# Mutations in an antibody Fv modelled against an F5/8 type C domain

The surface covered by this antibody Fv is a patch of loops on an F5/8 type C domain-containing protein from Planctomycetota, where acidic side chains lie among hydrophobic and polar ones. All structures are computed, and every effect on binding is a judgement drawn from the modelled interface, not a measurement.

Target sequence: MQHVTIDLGEEHEIYAVVLWHFHKQARVYFDVIVQVAKDKDFIDSVTVFNNDIDNSAGQGVGEDMHYVETNEGLLIDAKGVRGRYVRCYSNGNSANDLNHYIEVEVWGK

Starting design: VH: QVQLQESGPGLVAPSQSLSITCTVSGFSLTERYINWVRQPPGKGLEWLGMIGAKGKTDYNSALKSRLSISKDNSKSQVFLKMNSLHTDDTARYYCARLKRTYLDYWGQGTTLTVSS VL: DIVLTQSPASLSASVGETVTITCRASGNLYYVLAWYQQKQGKSPQLLVYSASKLADGVPSRFSGSGSGTQYSLKINSLQPEDFGSYYCQHALGESMTFGGGTKLEIK

Computed backbone of the complex, before any changes:
Amino acid sequence: MQHVTIDLGEEHEIYAVVLWHFHKQARVYFDVIVQVAKDKDFIDSVTVFNNDIDNSAGQGVGEDMHYVETNEGLLIDAKGVRGRYVRCYSNGNSANDLNHYIEVEVWGK
Amino acid sequence: QVQLQESGPGLVAPSQSLSITCTVSGFSLTERYINWVRQPPGKGLEWLGMIGAKGKTDYNSALKSRLSISKDNSKSQVFLKMNSLHTDDTARYYCARLKRTYLDYWGQGTTLTVSS
Amino acid sequence: DIVLTQSPASLSASVGETVTITCRASGNLYYVLAWYQQKQGKSPQLLVYSASKLADGVPSRFSGSGSGTQYSLKINSLQPEDFGSYYCQHALGESMTFGGGTKLEIK
Repeated sequence: MQHVTIDLGEEHEIYAVVLWHFHKQARVYFDVIVQVAKDKDFIDSVTVFNNDIDNSAGQGVGEDMHYVETNEGLLIDAKGVRGRYVRCYSNGNSANDLNHYIEVEVWGK
Repeated sequence: QVQLQESGPGLVAPSQSLSITCTVSGFSLTERYINWVRQPPGKGLEWLGMIGAKGKTDYNSALKSRLSISKDNSKSQVFLKMNSLHTDDTARYYCARLKRTYLDYWGQGTTLTVSS
Repeated sequence: DIVLTQSPASLSASVGETVTITCRASGNLYYVLAWYQQKQGKSPQLLVYSASKLADGVPSRFSGSGSGTQYSLKINSLQPEDFGSYYCQHALGESMTFGGGTKLEIK
């Protein structure tokens, strides 16, 4: 299980998060969790995507479906949640144990 | 230690309803999905449906109109109900625990015979 | 709506032989393929997940491989306890499907 945190510099109203893992072939990524918070320590964070259906990361039981990730990435509807920090967890993929993070885009006001 | 155990009526008449119980131990139903799978005598495995940690259900589309899955977290029990039974529903019924996309622990199964 | 087709449907082999069972899919599985062993009168047990990863306690004489639409389970140096039925399985999203099974019998 690994994660990255992105500091947007200030609070924004976040409509979408798009994430990509580095890979040459499409695959399924496991235990993908995306959280938005106002605080750097993620107190009172909001989870906007979670497919960790057995809570292996301890970040809550996910209800999002497993997905095939192509070079178009994963588009997450963040529903206008306000926050400054975006944190992405991942725990391997269907082909290997590597996470291969490439890019995270945050769309908002 | 993770265990799942099915229990059911054994013998049921056609057109009646079935209720099978899966009792689990060693984990919480609030943290895991449970699947139902059946196996007619001498035949292969058929997925029936599943219930998620927070109660979301999904069903085999061919059987959806006759199936209902529910659970009682405090009793560690998952219930499979099937209406309008046919002799073709004669099978061994299993419950199994989901991990990501596969079933890591299975119950021993319980046999249902649908006969007059 | 993925359909899994296993071959052969049945197979006879002797202790010590090496056998291969195949699972062909109607669409790309992206390595999301598991194998189960079912001994006579018992419940299925997980052998392989993610196409090639052995479940805990599974002997190394079992191996899984494949990609795309074609996957295989290989059993090296068959032991008496390996006879039974084998099933492949795929699940992605809100449904799950099994192959039709392969019965491995002693020759």

Numbering runs sequentially along each chain and follows no antibody scheme. Residues given without a chain name belong to the target.

At the outset, the heavy chain lies against F30, D31, I53, D54, V61, E63, H66 and N91. The light chain covers A26, V28, M65, H66, V68, S94, A95 and D97. Each mutant is built on the incumbent, the best design so far, and compared with it.

## 1. Heavy-chain positions 52 and 54

Following G to R at position 52 and K to S at position 54, both in heavy-chain CDR-H2, the target is predicted to be bound better than by the starting design.

Heavy-chain G52 has no lasting contact, whereas the arginine forms a salt bridge with E63 and a hydrogen bond to its backbone. Heavy-chain K54 rests against E63 and bonds to the V61 backbone; the serine instead hydrogen-bonds to E63. Salt bridges also appear from heavy-chain K56 to E63 and from heavy-chain K99 to D54. Closer polar pairing with these acidic residues may explain the gain, though neither mutation can be credited alone. Both are carried forward.

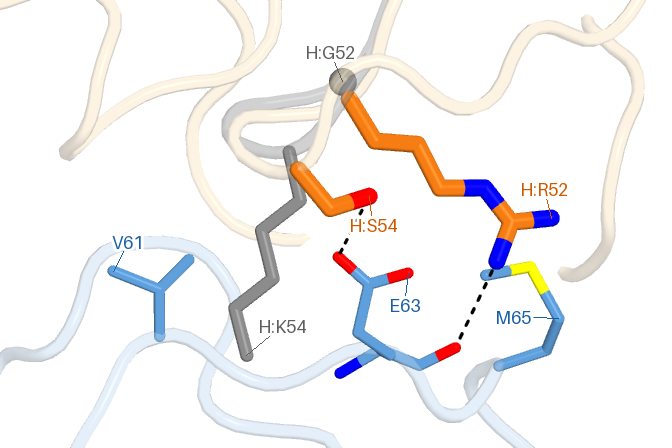
Heavy-chain G to R at position 52 and K to S at position 54 beside V61, E63 and M65, with old side chains in gray, new ones in orange and target residues in blue. The close-ups each come from a single predicted structure, whose polar contacts are dashed; the description keeps to bonds found in a majority of the models.

## 2. Heavy-chain position 33 and light-chain position 30

The mutant with Y to M at heavy-chain position 33 (CDR-H1) and Y to N at light-chain position 30 (CDR-L1) seems, in the model, to bind less strongly than the incumbent.

Methionine keeps the contact with I53 but loses the tyrosine's hydrogen bond to the G62 backbone. Asparagine retains a main-chain bond to S94 but no longer covers A26 and V68. The salt bridges gained in mutant 1 disappear, while heavy-chain M50 and R52 settle against M65. Losing either aromatic ring could be responsible, and the incumbent stays.

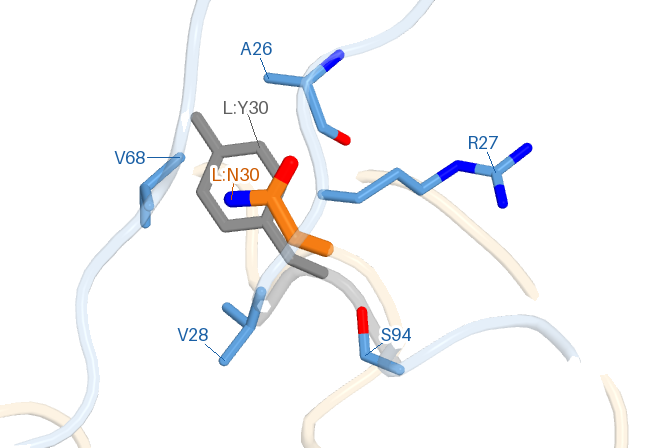
Light-chain Y to N at position 30, with A26, V68 and S94.

## 3. Position 31 of each chain

Following E to T at heavy-chain position 31 (CDR-H1) and Y to R at light-chain position 31 (CDR-L1), predicted binding is essentially unaltered.

Glutamate and threonine alike only graze I53, D54 and V61. On the light chain, arginine keeps the tyrosine's contact with A95 but not with S94. Heavy-chain K56 also loses its salt bridge to E63, which suggests that this pairing is dispensable. Neither mutation is retained.

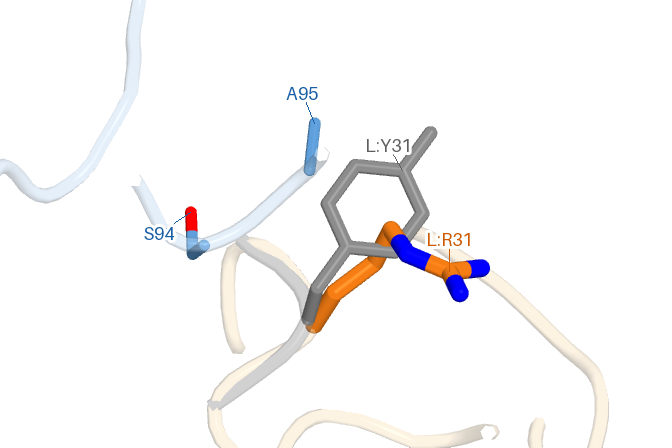
Light-chain Y to R at position 31, next to S94 and A95.

## 4. Heavy-chain position 100 and light-chain position 30

On this prediction, R to S at heavy-chain position 100 (CDR-H3) with Y to F at light-chain position 30 would make binding weaker.

Heavy-chain R100 lies against F30, forms a salt bridge with D31 and bonds to the N91 backbone. Serine, short and uncharged, makes only glancing contact. Phenylalanine preserves the tyrosine's contacts with A26, V68 and S94, so the missing arginine is the likelier cause, although it is not tested alone. The incumbent stands.

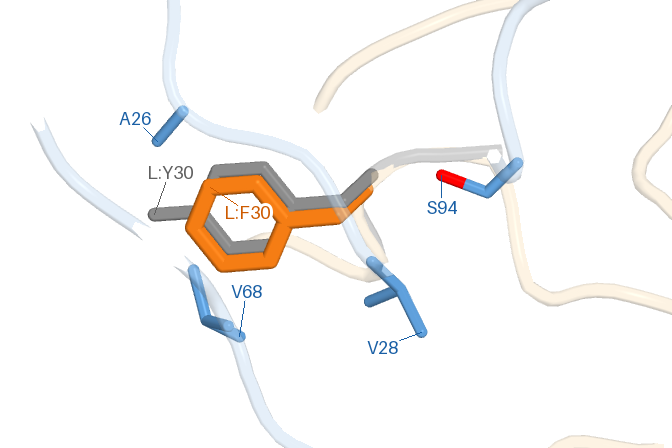
Light-chain Y to F at position 30, with A26, V68 and S94.

## 5. Heavy-chain positions 33 and 56

Following Y to L at heavy-chain position 33 and K to F at heavy-chain position 56 (CDR-H2), the target is expected to be bound worse than by the incumbent.

Leucine still meets I53 but cannot hydrogen-bond to G62. Phenylalanine gives up the lysine's salt bridge with E63 and finds no stable partner. Heavy-chain R52 and K99 lose their salt bridges too. As in mutant 2, an aliphatic side chain may be a poor substitute for the ring of heavy-chain Y33. The pair is dropped.

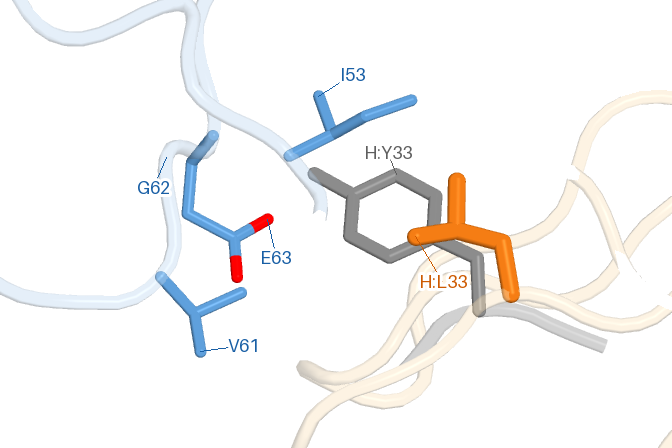
Heavy-chain Y to L at position 33, near I53, G62 and E63.

## 6. Heavy-chain positions 32 and 99

The model suggests that the mutant with R to K at heavy-chain position 32 (CDR-H1) and K to H at heavy-chain position 99 (CDR-H3) binds less strongly than the incumbent.

Both positions face D54. Lysine lies against it much as arginine does, while histidine reduces the salt bridge of heavy-chain K99 to a hydrogen bond. Histidine is mostly uncharged at neutral pH, so poorer charge pairing is a plausible explanation. Neither mutation is kept.

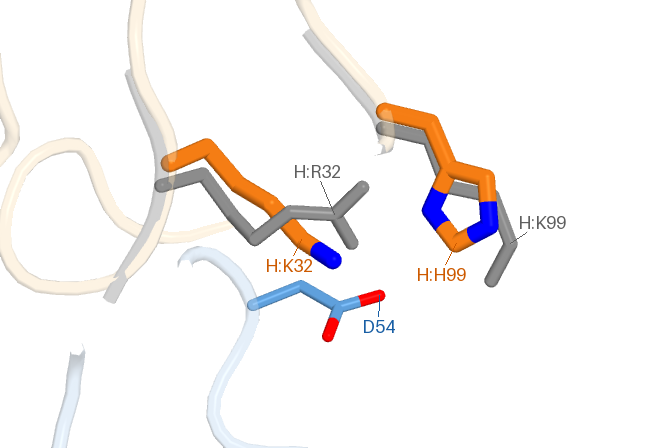
Heavy-chain R to K at position 32 and K to H at position 99, around D54.

## 7. Heavy-chain position 31 and light-chain position 92

Following E to M at heavy-chain position 31 and L to W at light-chain position 92 (CDR-L3), computed binding is reduced.

Methionine rests against N55 and V61, where glutamate makes little contact. Tryptophan keeps the leucine's contact with V28 but exchanges H66 for V68. The bulky ring may fit poorly beside H66, though the contacts do not clearly explain the decline. The incumbent is unchanged.

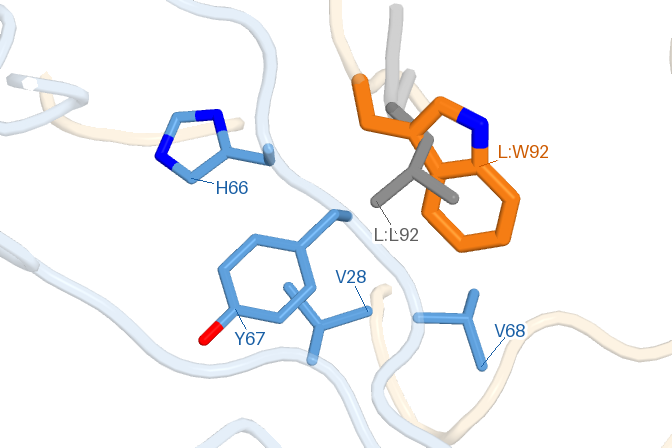
Light-chain L to W at position 92, among V28, H66 and V68.

## 8. Heavy-chain positions 32 and 33

According to the prediction, R to K at heavy-chain position 32 with Y to P at heavy-chain position 33 would weaken binding.

Lysine stays against D54 and adds a hydrogen bond to its backbone. Proline touches I53 and D54, but the bond to G62 is gone. New hydrogen bonds form from heavy-chain E31 to N55 and from the main chain of heavy-chain R100 to D54 and H66, while heavy-chain R52 and K99 lose their salt bridges. The added bonds apparently fail to offset the missing ring and any distortion of the loop by proline. The mutant is set aside.

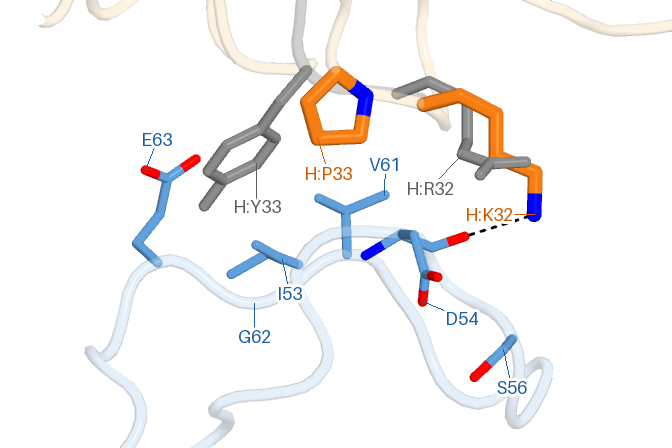
Heavy-chain R to K at position 32 and Y to P at position 33, with I53, D54 and G62.

## 9. Heavy-chain position 33 and light-chain position 92

Following Y to F at heavy-chain position 33 and L to I at light-chain position 92, the target is predicted to be bound about as well as by the incumbent.

Phenylalanine lies against I53 and E63 without bonding to G62. Isoleucine keeps V28 and trades H66 for Y67. Heavy-chain M50 and R52 meet M65, and heavy-chain R52, K56 and K99 all lose their salt bridges. Mutants 2, 5 and 8 suffer similar losses yet fare worse, so the ring at heavy-chain position 33 may matter more than its hydroxyl or those bridges. The incumbent remains.

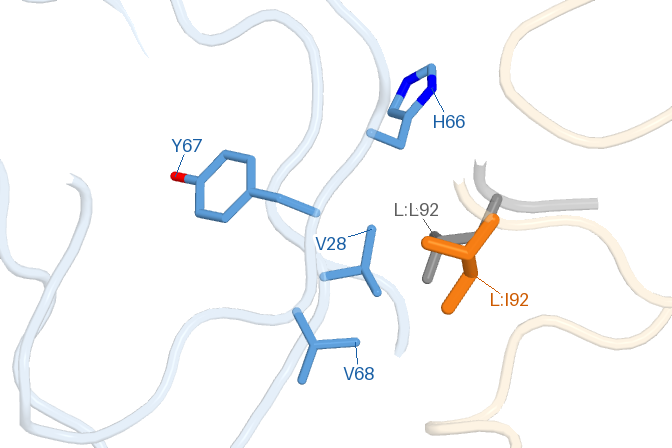
Light-chain L to I at position 92, with V28, H66 and Y67.

## 10. Light-chain positions 31 and 91

In the model, the mutant with Y to W at light-chain position 31 and A to G at light-chain position 91 (CDR-L3) appears to bind more strongly than the incumbent.

Tryptophan keeps the tyrosine's contacts with S94 and A95 and extends to Q25 and R27, while light-chain Y30 also reaches R27. Neither alanine nor glycine engages the target, but neighbouring light-chain L92 leaves V28 and gains main-chain hydrogen bonding to H66. Heavy-chain K56 loses its bridge to E63. The broader ring probably helps by spanning neighbouring target loops, and glycine may let CDR-L3 adjust, but their effects are not separated. Both are carried forward.

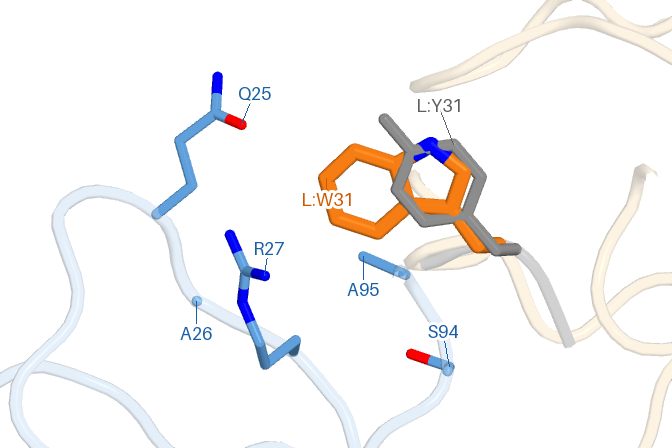
Light-chain Y to W at position 31, with Q25, R27, S94 and A95.

## 11. Heavy-chain position 30 and light-chain position 92

Following T to E at heavy-chain position 30 (CDR-H1) and L to I at light-chain position 92, modelled binding is about the same.

Heavy-chain position 30 only brushes V61 with either side chain. Isoleucine contacts V28 and H66 but lacks the leucine's main-chain bonds to H66. Heavy-chain R52 loses its bridge to E63 and meets M65. As in mutant 9, a similarly sized aliphatic residue seems acceptable at light-chain position 92. Neither mutation is adopted.

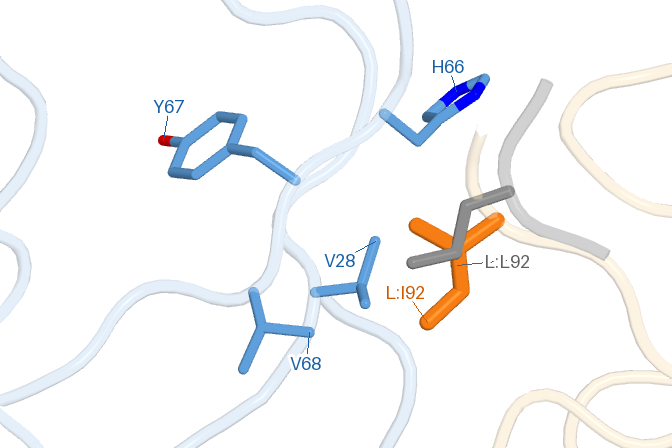
Light-chain L to I at position 92, beside V28 and H66.

## 12. Heavy-chain position 99 and light-chain position 93

On this prediction, K to H at heavy-chain position 99 with G to V at light-chain position 93 (CDR-L3) would make binding weaker.

Histidine again turns the salt bridge with D54 into a hydrogen bond. Glycine skims M65 and valine skims H66, but adjacent light-chain L92 loses its main-chain bonds to H66, and heavy-chain R52 its bridge to E63. Valine may restrict the loop, although the histidine shared with mutant 6 is also a candidate cause. The incumbent is kept.

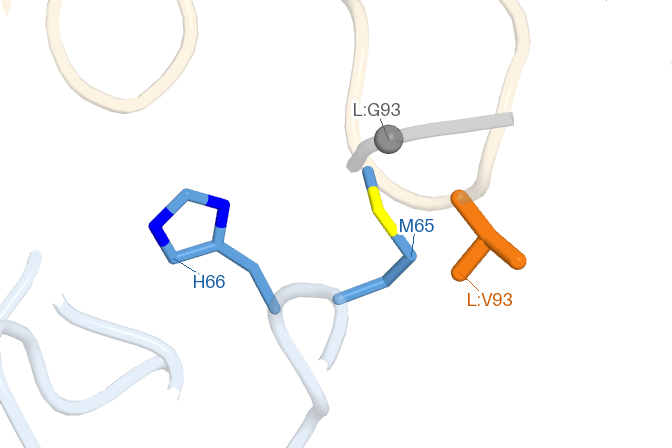
Light-chain G to V at position 93, near M65 and H66.

## 13. Heavy-chain position 52 and light-chain position 50

Following R to H at heavy-chain position 52 and S to T at light-chain position 50 (CDR-L2), the target is expected to be bound roughly as well as by the incumbent.

Histidine replaces the arginine's salt bridge and backbone bond with a hydrogen bond to E63. Threonine rests against S94, which serine only approaches. A neutral hydrogen-bonding partner may therefore suffice for E63, unless the threonine offsets a loss. The pair is not carried forward.

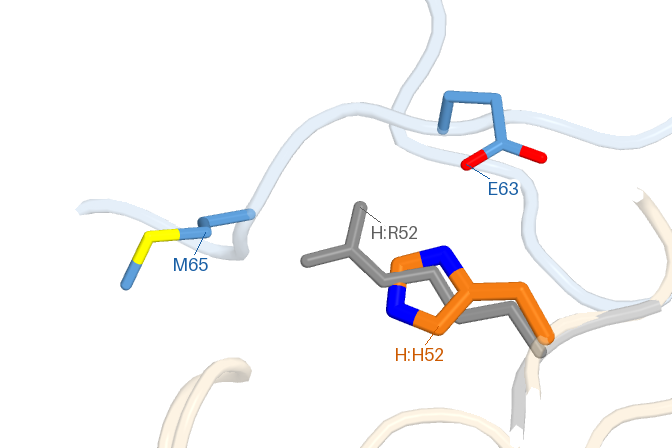
Heavy-chain R to H at position 52, with E63 and M65.

## 14. Light-chain positions 30 and 94

The mutant with Y to K at light-chain position 30 and E to D at light-chain position 94 (CDR-L3) seems by prediction to bind less strongly than the incumbent.

Lysine keeps the contacts with A26, V68 and S94 but loses R27, whose positive charge may repel it. Aspartate lies against M65 as glutamate does. The contact changes are modest and leave the cause uncertain, and the incumbent stays.

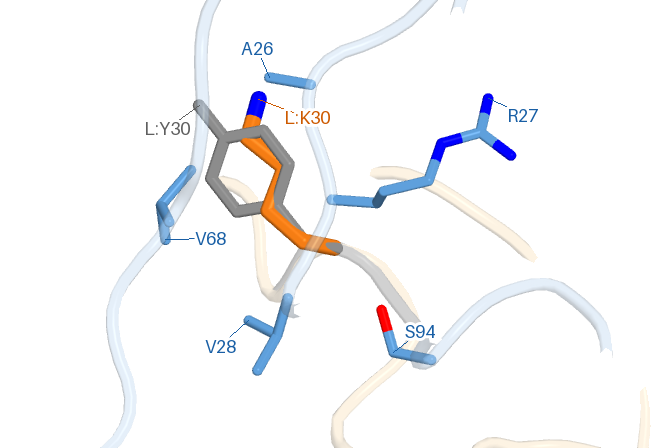
Light-chain Y to K at position 30, with A26, R27, V68 and S94.

## 15. Heavy-chain position 101 and light-chain position 53

Following T to S at heavy-chain position 101 (CDR-H3) and K to I at light-chain position 53 (CDR-L2), predicted binding is reduced.

Serine lacks the threonine's methyl group and scarcely reaches H66. Isoleucine removes the lysine's salt bridge with D97 and offers no replacement. A main-chain bond to H66 is gained by heavy-chain R100 and lost by light-chain L92. Either the looser packing or the missing charge could account for the result. Neither mutation is retained.

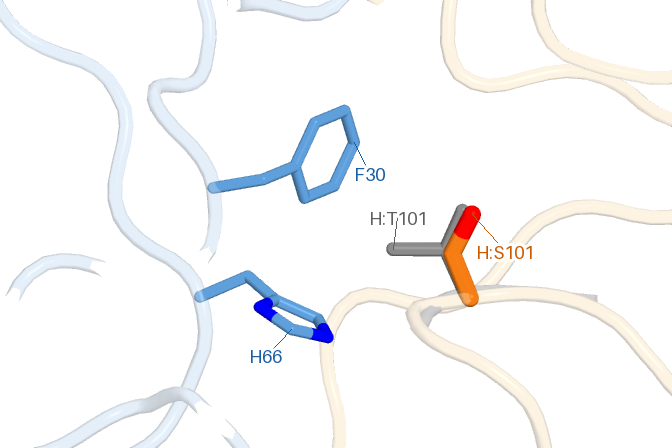
Heavy-chain T to S at position 101, beside F30 and H66.

## The resulting design

Mutant 10 is the best overall. It carries heavy-chain G to R at position 52 and K to S at position 54, with light-chain Y to W at position 31 and A to G at position 91. It is predicted to bind far better than the starting design, with moderate confidence in the modelled interface.

Final design: VH: QVQLQESGPGLVAPSQSLSITCTVSGFSLTERYINWVRQPPGKGLEWLGMIRASGKTDYNSALKSRLSISKDNSKSQVFLKMNSLHTDDTARYYCARLKRTYLDYWGQGTTLTVSS VL: DIVLTQSPASLSASVGETVTITCRASGNLYWVLAWYQQKQGKSPQLLVYSASKLADGVPSRFSGSGSGTQYSLKINSLQPEDFGSYYCQHGLGESMTFGGGTKLEIK

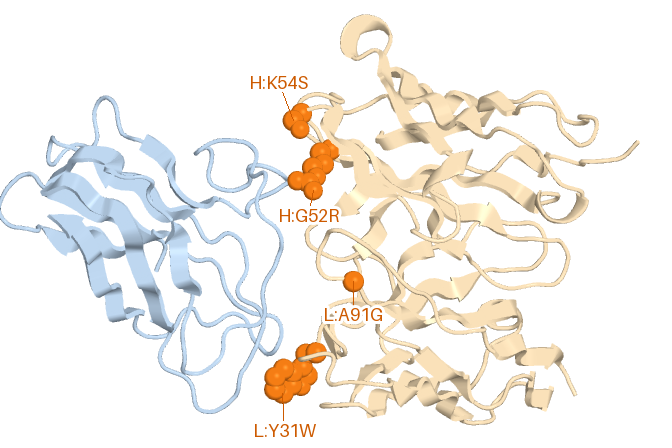
The whole final complex, with the target in pale blue, the binder in pale orange and side chains that differ from the start as orange spheres.

## What the target asks of a binder

Because mutations come in pairs, preferences at single positions are inferences. The predictions favor positive side chains facing the target's aspartates: heavy-chain R100 at D31, heavy-chain K99 at D54 and light-chain K53 at D97. For E63, they favor hydrogen-bond donors at heavy-chain positions 52 and 54, with charge apparently optional.

They also favor an aromatic ring at heavy-chain position 33 against I53, tyrosine at light-chain position 30 over A26, R27 and V68, and tryptophan at light-chain position 31 across Q25, R27, S94 and A95. Around H66, the preferred arrangement is heavy-chain T101 with leucine or isoleucine at light-chain position 92, flanked by glycines.

The changes to avoid, on these predictions, are removing the ring at heavy-chain position 33, replacing light-chain Y30, shortening heavy-chain R32, neutralising the partners of the aspartates, and adding bulk at light-chain positions 92 and 93.